Scientist: How does this nanobody sit on its target, a peptidase inhibitor family I36 protein from Streptomyces luteireticuli?

Target: MRVGFARLATCAGAVALLAGLSATSATATARVAPDSGDCRQGEFCLWDDADYQGRFGFFTSQVANLRQNGLNDNVSSVINKTDRSWCLYRDADFSGEYRVIRPGQWVPNLRNSTWGFNDMASSARPC

Starting nanobody: QVQLVESGGGPVEAGGSLRLSCAASGRISDRYSMAWFRQAPGKEREFLSVLWLQDGETSIADSVKGRFTMSRDPAKITVYLQMNGLKPEDTAVYYCAASSRRGYGVSPTPSEYDDWGQGTQVTVSS

Colleague: Mainly through CDR3. Numbering sequentially along each chain, binder Arg101, Arg102 and Glu112 form salt bridges with target Glu43, Asp38 and Arg40, respectively, while binder Tyr104 pairs backbone to backbone with a target strand at Phe56. All structures and outcomes here are computed, and only experiments could confirm them.

Scientist: What does the swap Y104F do? That tyrosine also rests against target Arg55 and Asn69.

Colleague: It is expected to reduce affinity. The variant cannot be placed reliably, so no contacts explain the loss. Since only the hydroxyl is removed, a polar tip may suit those polar neighbours.

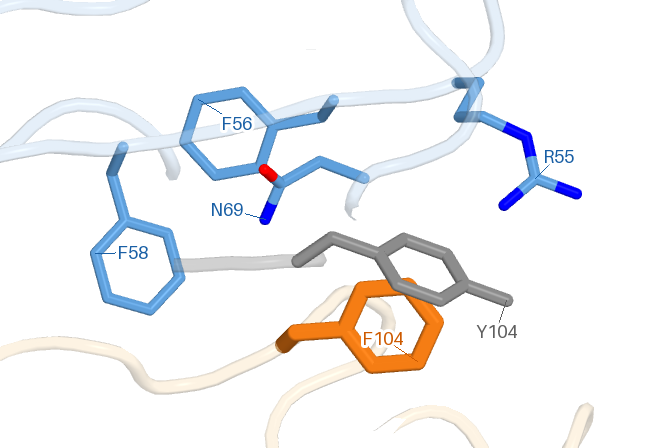
Y104F is overlaid on the earlier pose, with the old side chain gray, the new one orange, and target Arg55, Phe56, Phe58 and Asn69 blue. Only one of the repeated predictions is pictured each time, with dashes for its possible hydrogen bonds; the text goes by what most predictions agree on, which may be fewer bonds.

Scientist: What about G105T with P108S? In CDR3, Gly105 grazes target Phe58 and Pro108 grazes target Thr60.

Colleague: The pair underperforms in silico, leaving the starting design as the baseline. Its placement is uncertain. Threonine might restrict a loop shape that glycine allows, but this trial cannot separate the swaps.

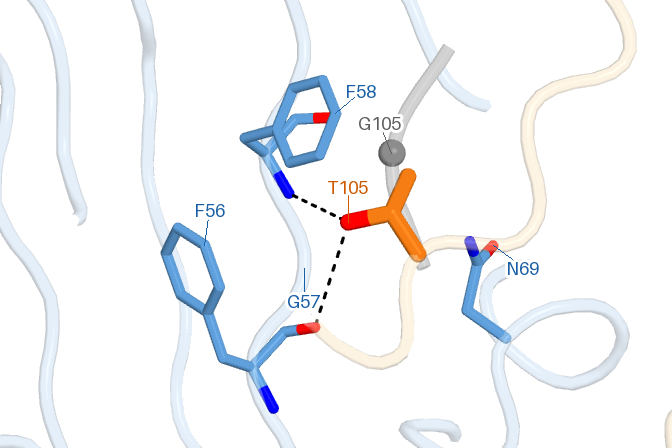
G105T is shown with target Phe56, Gly57, Phe58 and Asn69.

Scientist: And D55N with P108T? Asp55 in CDR2 just reaches target Arg55, and Pro108 has that light contact with Thr60.

Colleague: Together they are expected to enhance affinity, and both enter the baseline. Asn55 has no lasting contact, while Thr108 hydrogen bonds to target Thr60 through both backbone and side chain. Elsewhere, binder Val106 gains a backbone pairing with Thr60, binder Glu57 meets target Gln68, and framework Asp62 hydrogen bonds to target Gln62. Threonine offers an amide hydrogen and a hydroxyl that proline lacks, a plausible explanation, though either swap could contribute.

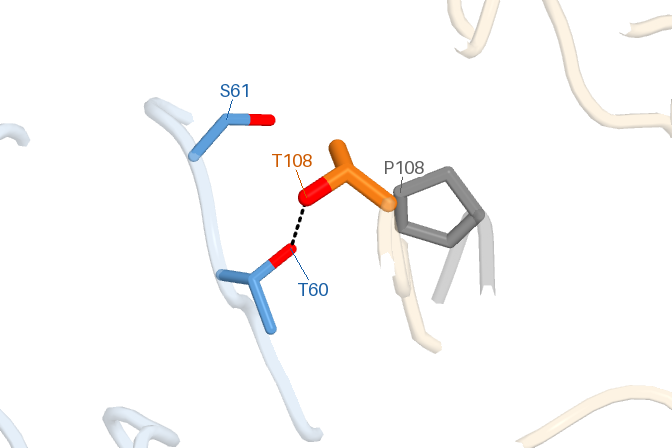
P108T appears beside target Thr60 and Ser61.

Scientist: Binder Arg102 pairs with target Asp38, hydrogen bonds to the Gly54 backbone and lies against Phe56. How does R102W fare?

Colleague: It underperforms the baseline in silico, and no dependable arrangement emerges. A rigid, neutral indole probably makes a poor substitute for a flexible cation beside Asp38.

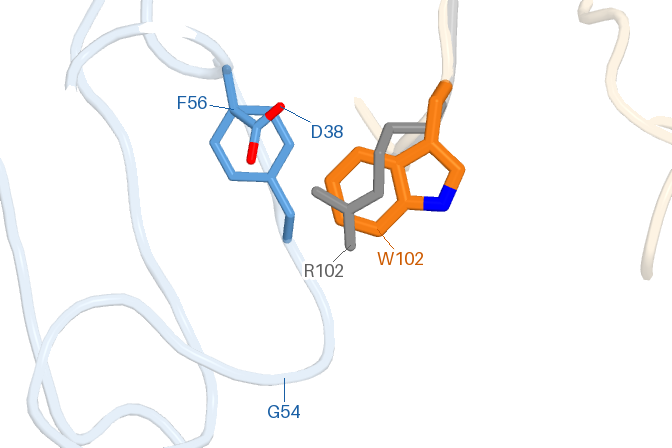
R102W is shown with target Asp38, Gly54 and Phe56.

Scientist: Next door, binder Arg101 bridges to target Glu43, hydrogen bonds to the Asp38 backbone and leans on Arg40 and Phe58. What happens with R101H?

Colleague: That is expected to reduce affinity sharply. The complex is too uncertain to read, but histidine is shorter and mostly uncharged, so it probably cannot span those partners. Arginine seems to suit the site despite the like charge of target Arg40.

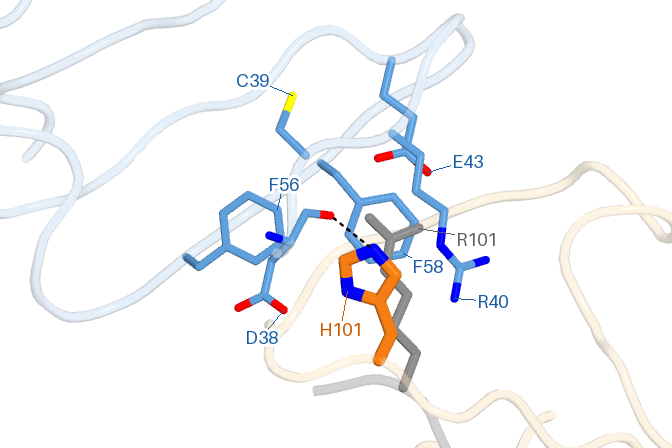
R101H is drawn among target Asp38, Arg40, Glu43 and Phe58.

Scientist: Suppose that arginine, with the same contacts, takes R101I, alongside N55I at a CDR2 position with no regular partner?

Colleague: This variant underperforms by a wide margin in silico and has no clear placement. The swaps are not isolated, but the result fits the histidine trial: isoleucine also lacks arginine's charge and reach.

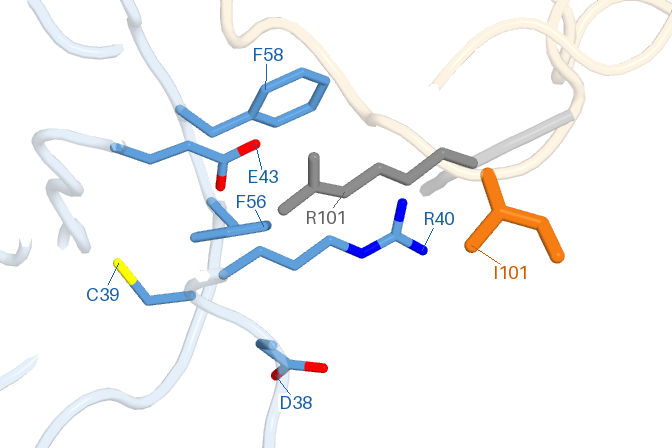
R101I is overlaid on the earlier pose near target Asp38, Arg40, Glu43 and Phe58.

Scientist: What about R102K, at the arginine contacting target Asp38, Gly54 and Phe56?

Colleague: Predicted affinity is essentially unchanged, and the baseline keeps arginine. Lysine only brushes target Phe56 and Phe58, without the salt bridge or hydrogen bond. Those particular bonds may therefore matter less than having a long, positive side chain here.

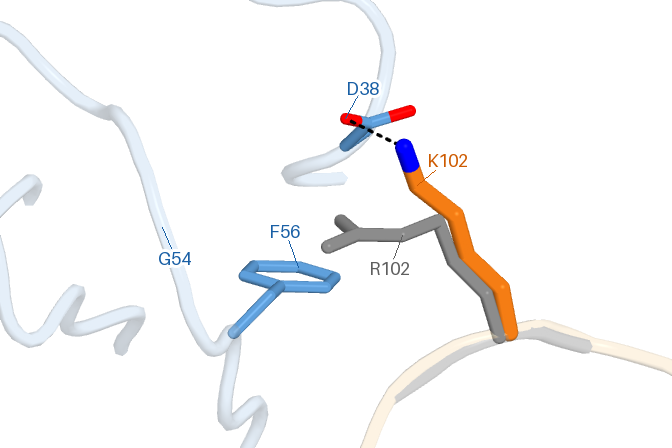
R102K appears with target Asp38, Gly54 and Phe56.

Scientist: Binder Tyr104 lies against target Arg55 and Asn69, and its backbone now pairs with both Phe56 and Phe58. What does Y104L give?

Colleague: A large expected reduction in affinity, with no trustworthy pose. Leucine could in principle make the same backbone bonds, so the side chain seems important. Taken with phenylalanine, this suggests that both ring and hydroxyl contribute.

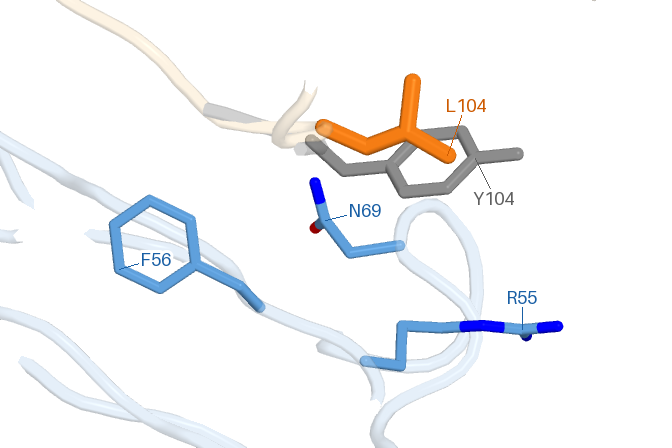
Y104L is shown beside target Arg55, Phe56 and Asn69.

Scientist: And V106I? This CDR3 valine pairs its backbone with target Phe58 and Thr60, has a further hydrogen bond to Thr60, and touches Phe59.

Colleague: Isoleucine outperforms valine in silico and joins the baseline. The further bond disappears, but the backbone pairing and Phe59 contact persist, and the side chain now reaches target Val63. In CDR2, the Thr58 backbone also gains a hydrogen bond to target Gln68. The extra carbon probably fills hydrophobic space while preserving the beta branching that suits a strand.

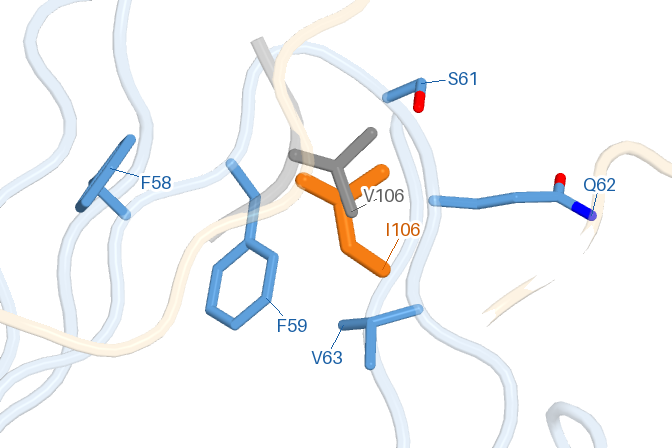
V106I is drawn with target Phe58, Phe59, Ser61, Gln62 and Val63.

Scientist: In this baseline, binder Arg102 bonds to the target Gly54 backbone and rests on Phe56. How about R102G?

Colleague: It underperforms heavily in silico, and its position on the target is unresolved. Lysine is tolerated here, but glycine removes both length and charge and may also loosen the loop.

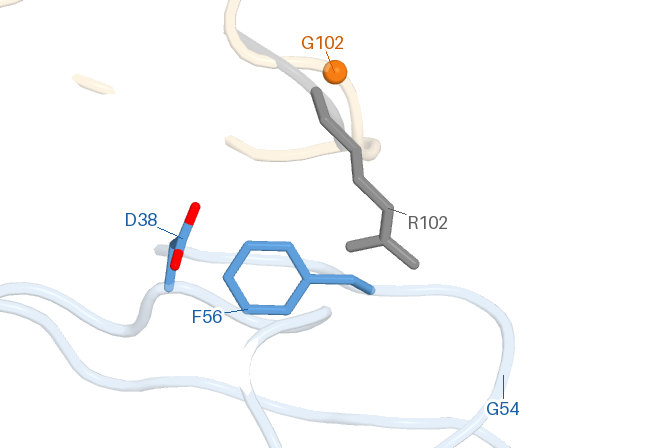
R102G is shown near target Asp38, Gly54 and Phe56.

Scientist: Binder Thr108 hydrogen bonds to target Thr60 through backbone and side chain. What follows from T108I?

Colleague: The swap is expected to reduce affinity. The backbone bond survives, but the side-chain bond is gone. Both residues are beta branched, so this points to the hydroxyl as a useful feature.

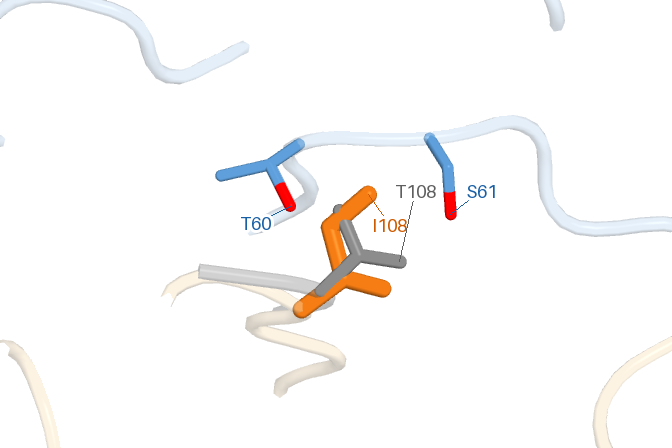
T108I appears next to target Thr60 and Ser61.

Scientist: In CDR2, Glu57 makes glancing contact with target Gln68. What does E57V do?

Colleague: In silico, it underperforms. Valine still skims Gln68, but neighbouring binder Thr58 loses its backbone bond to that residue. Glutamate may help position this stretch despite making little contact itself.

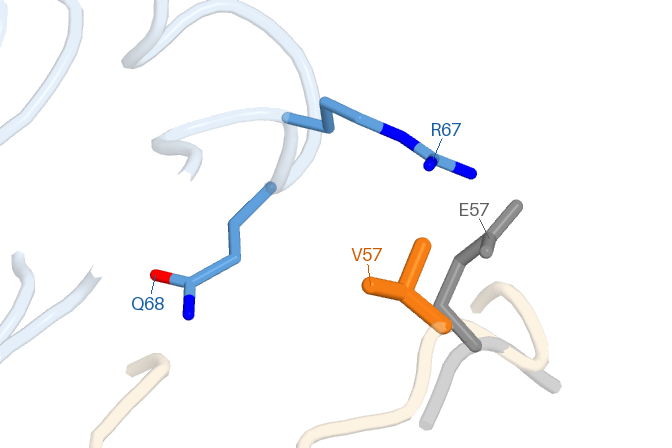
E57V is shown with target Arg67 and Gln68.

Scientist: What about W52N with T58D, both in CDR2? Trp52 lightly touches target Gln68 and Asn69, and Thr58 has that backbone bond to Gln68.

Colleague: They are expected to reduce affinity greatly. No reliable complex is predicted. Losing a broad aromatic surface or adding a charge could each disturb this edge, and their effects cannot be separated.

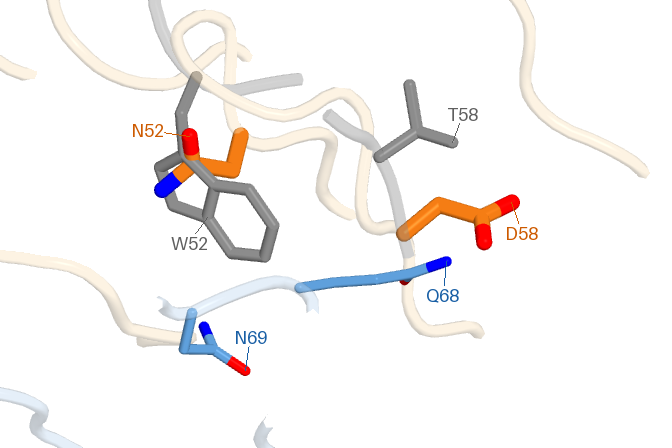
W52N and T58D are drawn with target Gln68 and Asn69.

Scientist: And T58I with Y104N? That changes the threonine bonded to target Gln68 and the tyrosine contacting target Arg55, Asn69 and the strand backbone.

Colleague: The combination strongly underperforms in silico, leaving the pose in doubt. Losing the tyrosine would fit the other trials at 104, although T58I may share responsibility.

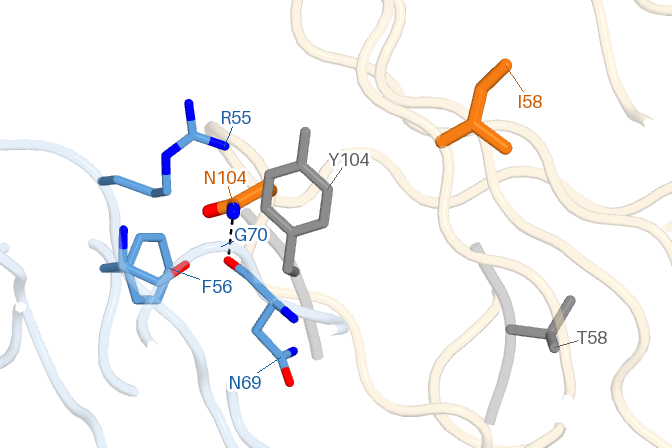
Y104N and T58I appear with target Arg55, Phe56, Asn69 and Gly70.

Scientist: How does T58V fare with S107K? Thr58 bonds to target Gln68 as before, and Ser107 in CDR3 brushes target Phe58 and Thr60.

Colleague: This pair is expected to reduce affinity substantially. Val58 has no persistent contact. Lys107 lies against target Phe58, but binder Ile106 loses its backbone pairing with Phe58 and its contact with Phe59, and binder Asp62 loses target Gln62. The lysine may displace the paired strand, or the valine may release CDR2. One new contact evidently does not offset the wider disruption.

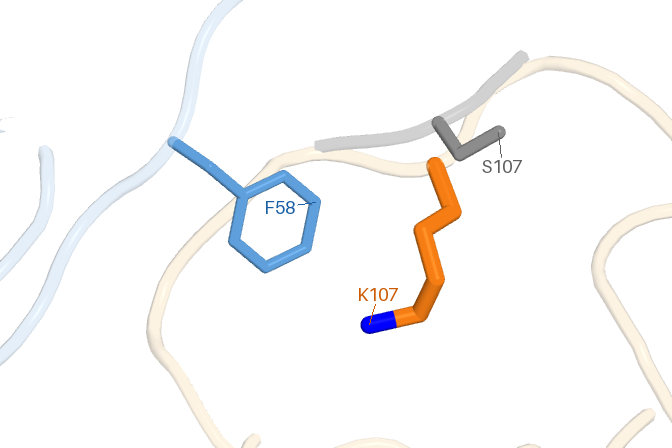
S107K is shown beside target Phe58, with the old binder overlaid on the new pose.

Scientist: What about P110E? That CDR3 proline has no consistent contact with the target.

Colleague: It outperforms the baseline in silico and is kept. Glu110 has no regular partner either, so contacts do not explain the gain. An effect on loop shape or overall charge is only a possibility.

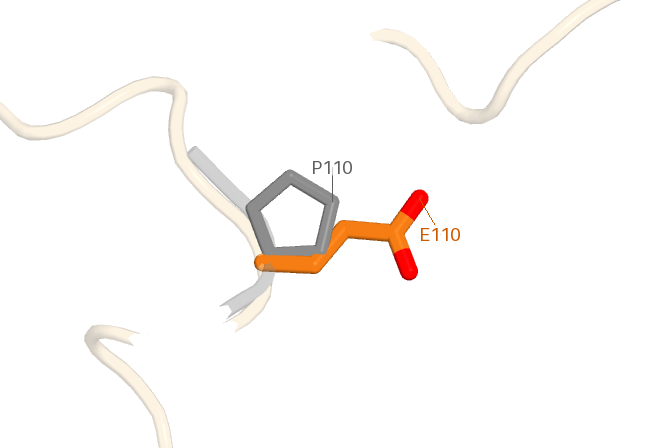
P110E is shown with no target residue close enough to draw.

Scientist: Which design comes out best overall?

Colleague: The one carrying D55N, V106I, P108T and P110E. It far outperforms the start in silico, with moderate confidence in its predicted interface.

Final nanobody: QVQLVESGGGPVEAGGSLRLSCAASGRISDRYSMAWFRQAPGKEREFLSVLWLQNGETSIADSVKGRFTMSRDPAKITVYLQMNGLKPEDTAVYYCAASSRRGYGISTTESEYDDWGQGTQVTVSS

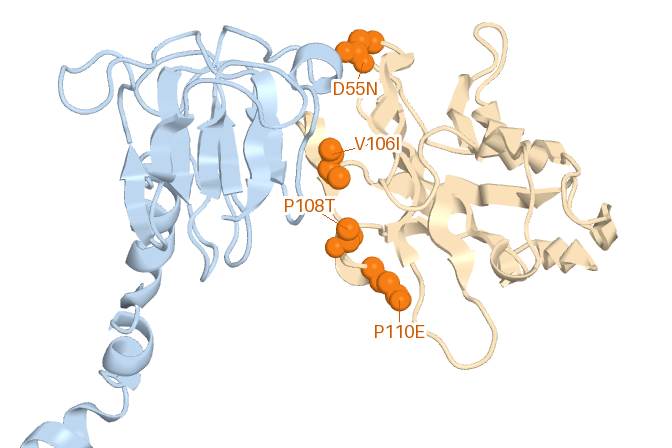
The whole final complex shows the target in pale blue and the binder in pale orange, with side chains that differ from the start as orange spheres.

Scientist: So what does this target want from a binder?

Colleague: The predictions favor a CDR3 whose backbone pairs along target Phe56, Phe58 and Thr60, supported by well-matched side chains. These are tyrosine at 104 against target Arg55 and Asn69, isoleucine at 106 against Phe59 and Val63, and threonine at 108 offering its hydroxyl to Thr60. At the charged patch, they favor arginine at 101 facing target Glu43 and a long cation, arginine or lysine, at 102. Binder Glu112 pairs with target Arg40, though no trial tests it.

Around that core, they favor glutamate at 110, for unclear reasons, and keeping binder Trp52, Glu57 and Thr58 beside target Gln68, although the evidence for 52 and 58 comes only from paired swaps. They argue against neutral replacements for either arginine, trimming Tyr104, putting a hydrophobic residue at 57 or 108, and changes that gain a local contact at the cost of the backbone pairing.